The target was QueD, a queuosine biosynthesis protein from Methanobrevibacter. Its binding site covered neighbouring strands and the loops around them, a surface that mixed aromatic and charged side chains with glycines.

Target sequence: MLTLVSEHRIYGCHKLKDQGGKCTQWHGHQYRVILTLQAPYKDLDYRNMIMDTYDIEAIFNEFIGVDHLNLNEFMDSENPTMEEMSKFFYDGLKDKIECLVSVGVYETPETGVTYTPME

The starting minibinder, 63 residues long, could not be placed reliably on the target. Its sequence was: GPYKNYVFKSLEEAIEALKSANSNYEFLGIEYSASKLGLSDKEFMELWYHIVAYVQKKGVDLR

Predicted structure:
């Protein structure tokens, strides 16, 4: 098995719903989005690639659409957390990026959530 | 140390400060201080546009 890891950066802002229904202020993050693909060595294409990384980048950038993303609007969510983002990005990319096995979303270098679909 | 404190009276003042920032220390202090302006949703999105433009141009890491 081969694993391809592709790192992407997005600039997202969100306003998270308070636990008591009170609004919090808008704030933004520079997120790292980690796409993980897996394929058997025997399944490499004619260029010996799982997928061309330029194609991965193009697909990801088309999915995101803009440089300054409003996550509440983009995801139609009142509470776009890293947990929701990782699943939302996986669901939006899985049919465009063959062999995608997980999406990781990191708000800081130290803190992130990775979504791996259940079998 | 803490970020440099700024006191802005308007969104326009904060945006001007962002455009003039010369270091990550100044940028982060301006961004933090601007976050306290009590901006409407539209005003915040305008600020966010300028923050992202600065980060992409200068290679700054957001917190």
């Amino acid at each position: 098995m081969l694993t391809l890891v592709s790192e992407h950066r997005i600039y997202g802002c969100h306003k998270l719903k308070d636990q008591g229904g009170k609004c919090t202020q808008w704030h933004g993050h520079q997120y790292r989005v980690i796409l993980t693909l897996q394929a058997p060595y025997k399944d490499l294409d004619y260029r010996n690639m799982i997928m061309d990384t330029y194609d991965i980048e193009a697909i990801f950038n088309e999915f995101i659409g803009v440089d300054h993303l409003n996550l509440n609007e983009f995801m139609d969510s009142e509470n776009p957390t890293m947990e929701e983002m990782s699943k939302f990005f996986y669901d939006g990319l899985k049919d465009k990026i063959e062999c995608l096995v997980s999406v990781g979303v990191y708000e800081t270098p130290e803190t992130g959530v990775t979504y791996t679909p259940m079998e | 140390g803490p970020y440099k404190n700024y006191v802005f009276k308007s969104l326009e003042e904060a945006i001007e400060a962002l455009k003039s920032a010369n270091s990550n220390y100044e940028f982060l202090g301006i961004e933090y201080s601007a976050s306290k302006l009590g901006l409407s949703d539209k005003e915040f999105m305008e600020l966010w546009y300028h923050i992202v433009a600065y980060v992409q141009k200068k290679g700054v890491d957001l917190r």

All structures and binding effects described here came from computation rather than experiment. Each variant was made from the best design so far, called the reference, and compared with it. Mutations were always in the binder.

Changing glutamine 56 to phenylalanine and leucine 62 to lysine reduced predicted binding. Position 56 lay in helix 3 and position 62 in the loop after it. Neither design had a dependable pose, so contacts could not explain the difference.

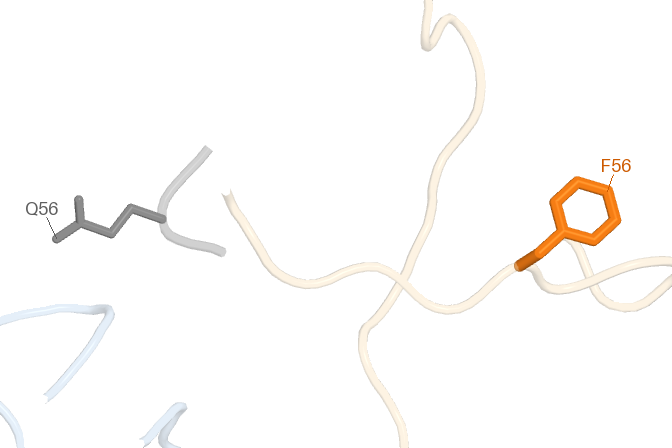
Glutamine 56 to phenylalanine, with the old binder laid onto the new pose, the old side chain gray and the new one orange; target residues, blue in close-ups, were too distant to draw. Throughout, dashed lines are the polar contacts of just the one model drawn; the text counts only contacts that most of the models share.

With glutamine 56 to lysine and leucine 62 to phenylalanine, computed binding went up, and this variant became the reference. The binder now had a defined pose. Its Lys56 lay against target Tyr11 and formed a salt bridge with Asp67, while its Phe62 rested on target Tyr11, His29 and Gln30. Both charge pairing and aromatic packing plausibly helped.

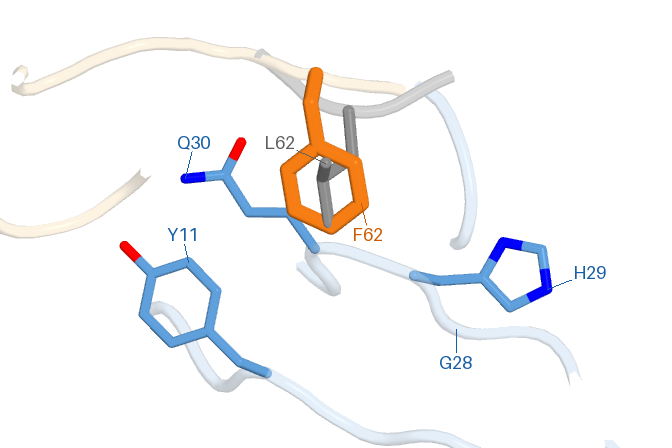
Leucine 62 to phenylalanine, with target Tyr11, Gly28, His29 and Gln30.

Valine 55 to tyrosine, in helix 3, scored below the reference. The valine had touched target Tyr11, and with tyrosine the binder's placement became uncertain. There may have been too little room for a ring.

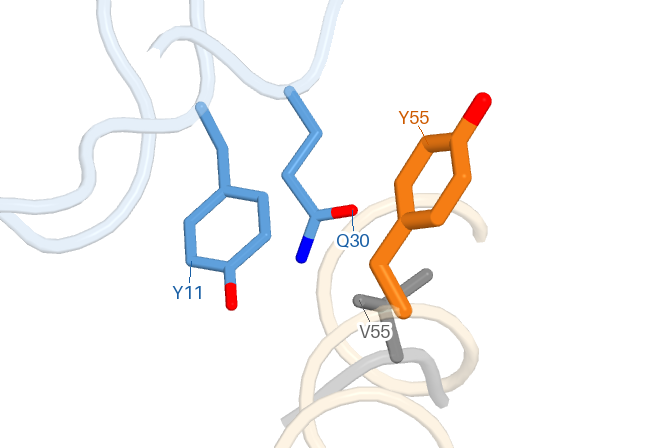
Valine 55 to tyrosine, beside target Tyr11 and Gln30.

Lysine 36 to tyrosine with tryptophan 48 to valine lowered computed binding. Binder Lys36, in helix 2, had no lasting target contact, whereas Trp48, in helix 3, had covered target Tyr11, Gly12, Cys13, Gly28 and His68. No reliable pose remained. Losing the large ring was the likelier cause, although this variant did not separate the mutations.

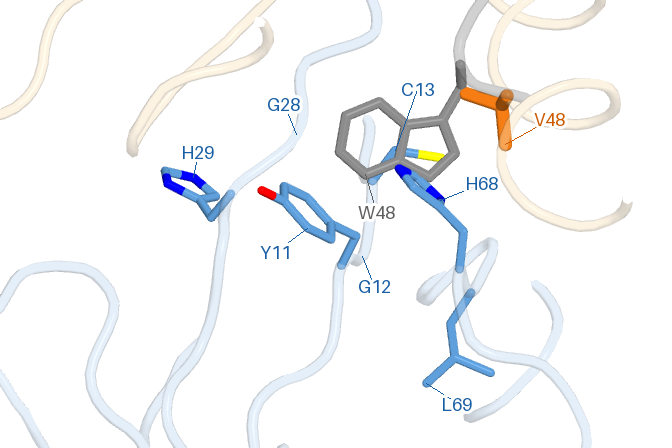
Tryptophan 48 to valine, among target Tyr11, Gly12, Cys13, Gly28 and His68.

Leucine 28 to lysine greatly improved predicted binding and was carried forward. The leucine, in helix 2, had made no consistent contact, but the lysine hydrogen-bonded to the backbone of target Gly28. Binder Glu31 also engaged that backbone and target His27, and binder Trp48 gained a hydrogen bond to the backbone of target Leu69. These gains apparently outweighed the loss of a salt bridge from binder Asp41 to target Lys15 and of packing between binder Lys56 and target Asp67.

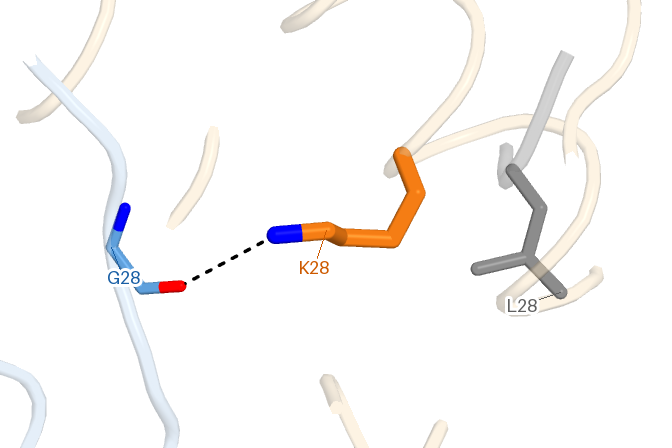
Leucine 28 to lysine, next to target Gly28.

After tyrosine 49 to phenylalanine and valine 52 to leucine, both in helix 3, the modelled interface deteriorated sharply. Position 49 still touched target His68, but position 52 kept only Tyr11, losing Asp67 and His68. Binder Met45 also left target Trp26 and Asn70, and binder Trp48 lost its backbone hydrogen bond. The longer leucine may have unseated the helix, though the missing hydroxyl could also have mattered.

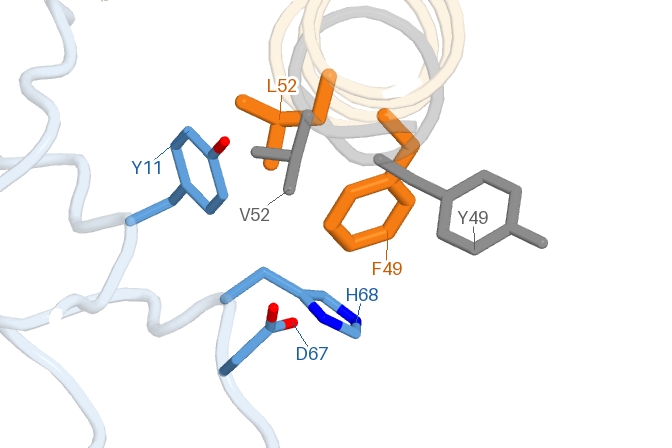
Valine 52 to leucine and tyrosine 49 to phenylalanine, with target Tyr11, Asp67 and His68.

Glutamate 31 to glutamine with tyrosine 32 to glutamate scored far below the reference. In helix 2, position 31 gave up its contacts with target His27 and Gly28, while position 32 had no regular partner in either form. Binder Lys28 lost its bond to target Gly28 too, suggesting that the original glutamate had helped to position the lysine.

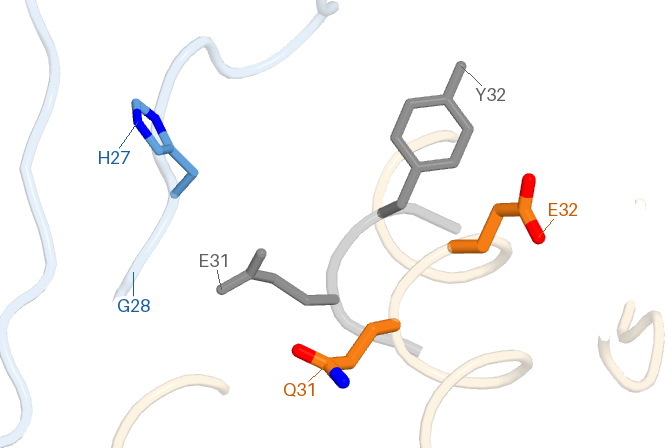
Glutamate 31 to glutamine and tyrosine 32 to glutamate, with target His27 and Gly28.

When tryptophan 48 to valine was made alone, computed binding went down steeply. The binder could no longer be placed with confidence. A small branched side chain presumably could not replace the broad indole over target Gly12, Gly28 and their neighbours, and it had no donor for the bond to Leu69.

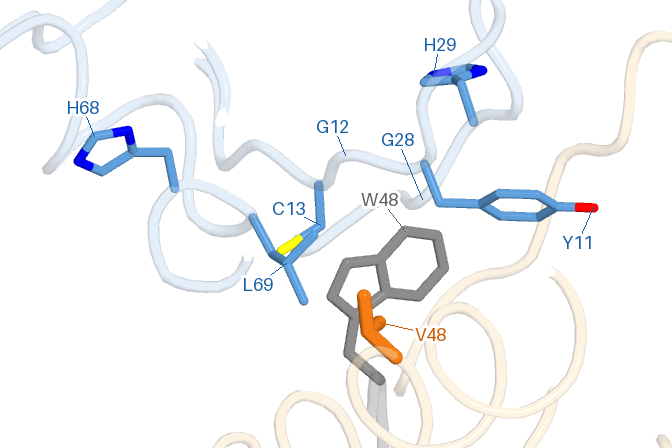
Tryptophan 48 to valine, with target Tyr11, Gly12, Cys13, Gly28, His68 and Leu69.

Valine 7 to aspartate left predicted binding essentially unchanged and was not kept. Neither side chain at this loop position made a persistent contact with the target.

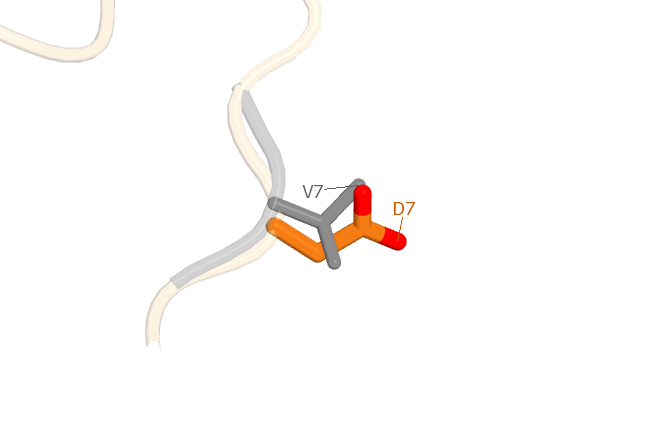
Valine 7 to aspartate, with no target residue near enough to draw.

Alanine 53 to lysine and arginine 63 to glutamine together improved the modelled interface, giving a new reference. Position 53, in helix 3, had no steady partner before or after. The terminal arginine had touched target Pro109 and paired with Glu110, whereas the glutamine used its backbone to hydrogen-bond to target His29. The tail may have fitted the strand better, but neither mutation was tested alone.

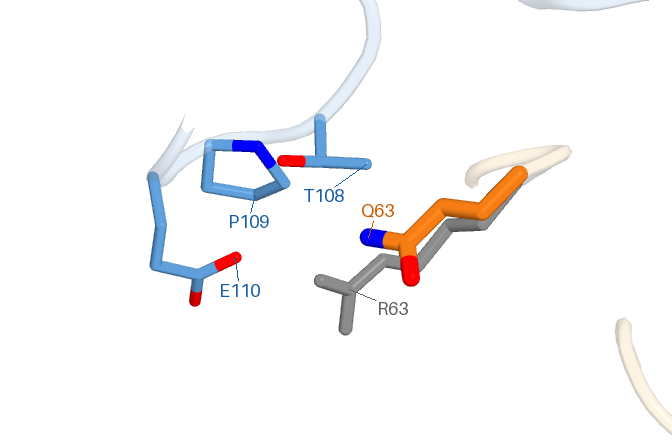
Arginine 63 to glutamine, near target Thr108, Pro109 and Glu110.

Mutating lysine 56 to asparagine reduced predicted binding. The asparagine stayed against target Tyr11 and even hydrogen-bonded to it, but the salt bridge to Asp67 was gone. A positive charge therefore seemed more useful here than a neutral polar contact.

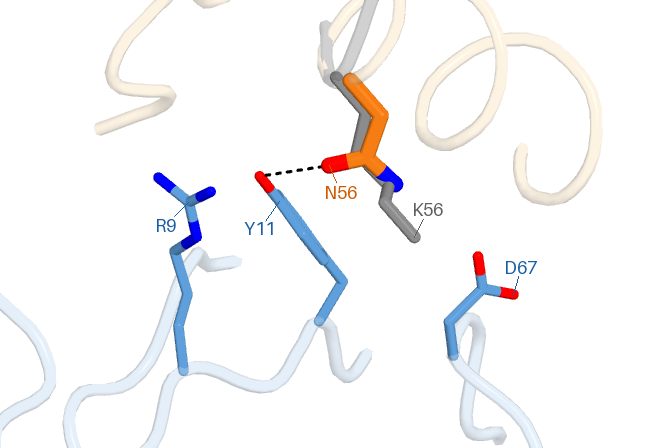
Lysine 56 to asparagine, with target Arg9, Tyr11 and Asp67.

Aspartate 41 to phenylalanine, in helix 3, scored below the reference. The aspartate had touched and hydrogen-bonded to target Trp26. The ring kept the packing and reached target Asn70 and Glu73 but could not make the bond, and binder Met45 lost touch with Trp26. Extra nonpolar surface against polar neighbours was apparently a poor exchange.

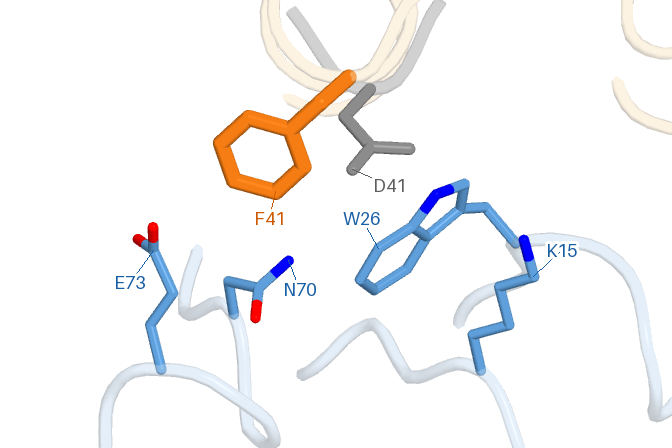
Aspartate 41 to phenylalanine, with target Lys15, Trp26, Asn70 and Glu73.

With tryptophan 48 to phenylalanine, computed binding went down. The smaller ring covered the same target residues but lacked the indole NH for bonding to the Leu69 backbone. Binder Met45, Val52 and Asp61 also lost contacts with target Trp26, Asp67 and Arg9, respectively. The penalty was milder than for valine, suggesting that an aromatic face supplied part of what this position needed.

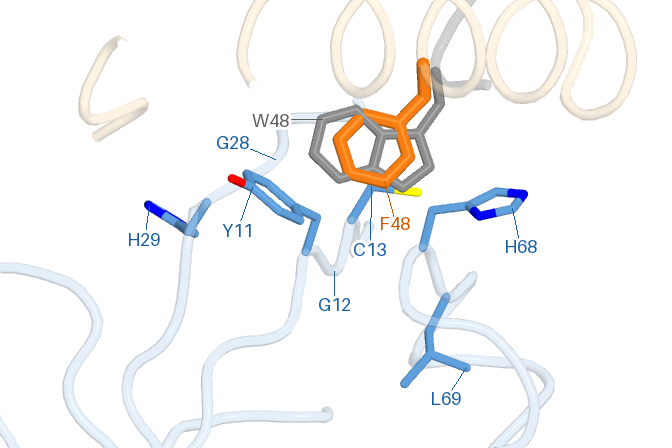
Tryptophan 48 to phenylalanine, among target Tyr11, Gly12, Cys13, Gly28, His68 and Leu69.

Phenylalanine 44 to tyrosine with phenylalanine 62 to histidine made the modelled interface deteriorate. In helix 3, the tyrosine retained target Cys13 and Trp26, adding His27 and a hydrogen bond to the Gly28 backbone. The histidine kept the backbone pairing with target Gln30 and bonded to Gly28, but no longer packed against Gly28 and His29. The new polar contacts may not have repaid that loss.

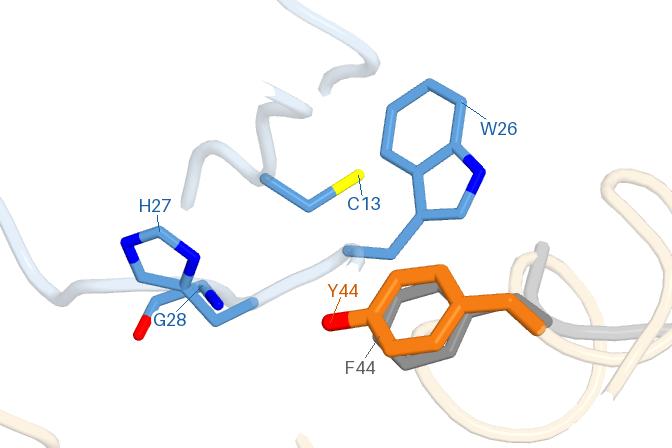
Phenylalanine 44 to tyrosine, with target Cys13, Trp26, His27 and Gly28.

Pairing phenylalanine 44 to tyrosine with valine 52 to leucine strongly reduced predicted binding. The tyrosine made the same contacts as in the preceding variant, while position 52 lost target Asp67. Binder Trp48 was parted from target His68 and Leu69, again suggesting that leucine disturbed the seating of helix 3, although the tyrosine may have contributed.

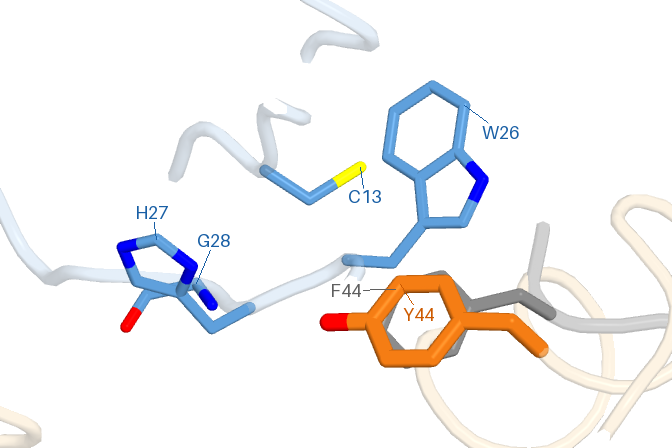
Phenylalanine 44 to tyrosine, beside target Cys13, Trp26, His27 and Gly28.

The variant with proline 2 to asparagine and tryptophan 48 to phenylalanine scored below the reference. Loop position 2 had no stable contact either way. The losses, including the bond to target Leu69, matched those for phenylalanine alone, so position 48 probably accounted for the result.

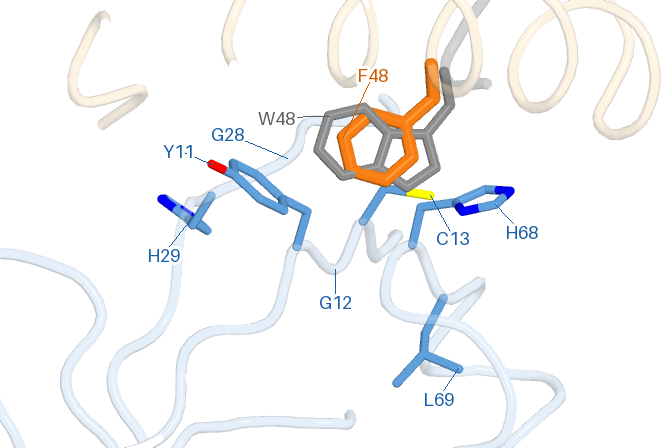
Tryptophan 48 to phenylalanine, with target Tyr11, Gly12, Cys13, Gly28, His68 and Leu69.

On changing phenylalanine 44 to tryptophan and valine 52 to leucine, computed binding went far down. The pose shifted: position 44 traded target Cys13 for Gln25, and position 52 traded Asp67 and His68 for Gly12 and Gly28. Binder Lys28 and Glu31 lost their hydrogen bonds to the target backbone. The enlarged side chains seemingly did not fit the original arrangement.

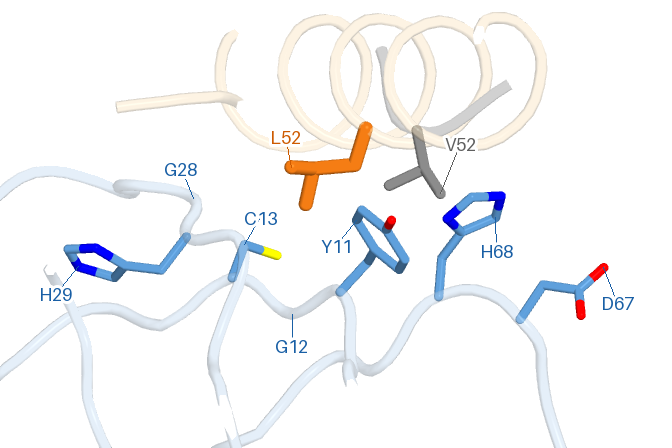
Valine 52 to leucine, with target Tyr11, Gly12, Gly28, Asp67 and His68.

Phenylalanine 44 to valine with phenylalanine 62 to histidine caused a large deterioration in the modelled interface. The valine reached target Trp26 but not Cys13, and the histidine retained only the backbone pairing with Gln30. Binder Asp41 and Met45 also came away from target Trp26. Since histidine had cost less alongside tyrosine, position 44 probably benefited from a ring.

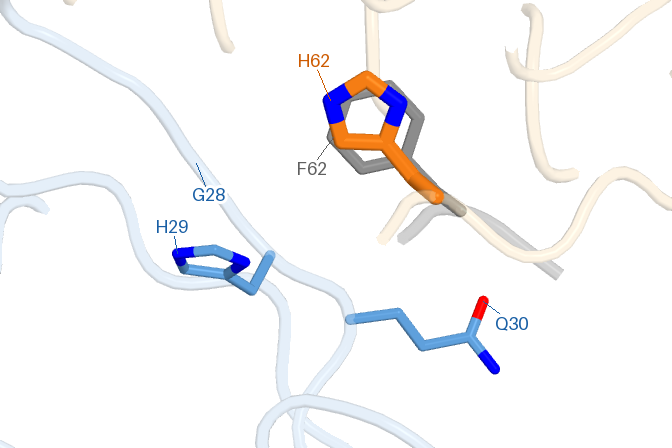
Phenylalanine 62 to histidine, with target Gly28, His29 and Gln30.

Methionine 45 to arginine reduced predicted binding. The methionine, in helix 3, had nestled against target Cys13, Trp26 and Asn70. The arginine instead formed a salt bridge with target Glu73, which apparently did not make up for the lost packing.

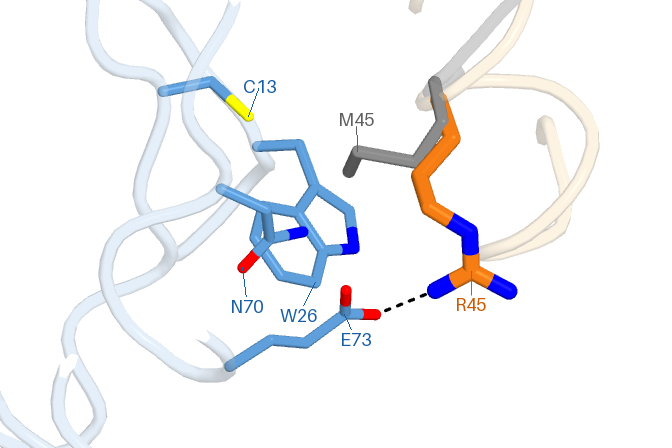
Methionine 45 to arginine, with target Cys13, Trp26, Asn70 and Glu73.

The best design overall carried leucine 28 to lysine, alanine 53 to lysine, glutamine 56 to lysine, leucine 62 to phenylalanine and arginine 63 to glutamine. It scored far above the start, and its interface was predicted with confidence.

Final sequence: GPYKNYVFKSLEEAIEALKSANSNYEFKGIEYSASKLGLSDKEFMELWYHIVKYVKKKGVDFQ

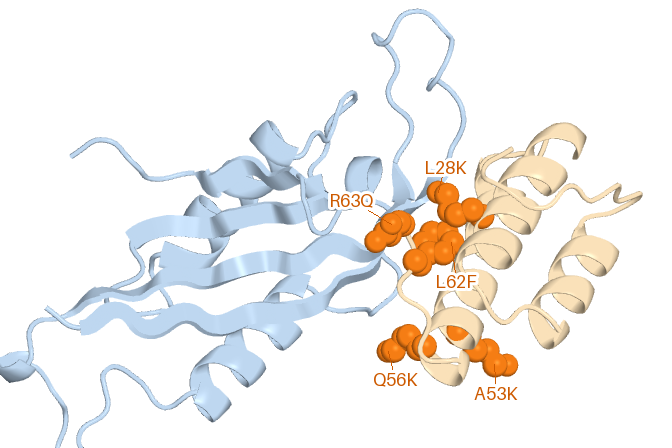
The final complex, with the target pale blue, the binder pale orange and side chains that differ from the start as orange spheres.

The predictions favored a binder centred on helix 3, with tryptophan at 48 to cover the target's Gly12 and Gly28 patch and bond to the Leu69 backbone. Around it, they preferred aspartate at 41, phenylalanine at 44 and methionine at 45 against target Trp26, compact valines at 52 and 55 against Tyr11, and lysine at 56 opposite Asp67. From helix 2, lysine at 28 and glutamate at 31 supplied hydrogen bonds to the backbone of target Gly28. In the tail, phenylalanine at 62 and the backbone of 62 and 63 engaged target His29 and Gln30. The evidence for binder positions 31, 44, 52, 62 and 63 came only from paired mutations.

The predictions disfavored shrinking position 48, adding bulk at 52 or 55, and removing the charge at 56. They also went against trading close nonpolar packing for a new hydrogen bond or salt bridge, as at positions 45 and 62.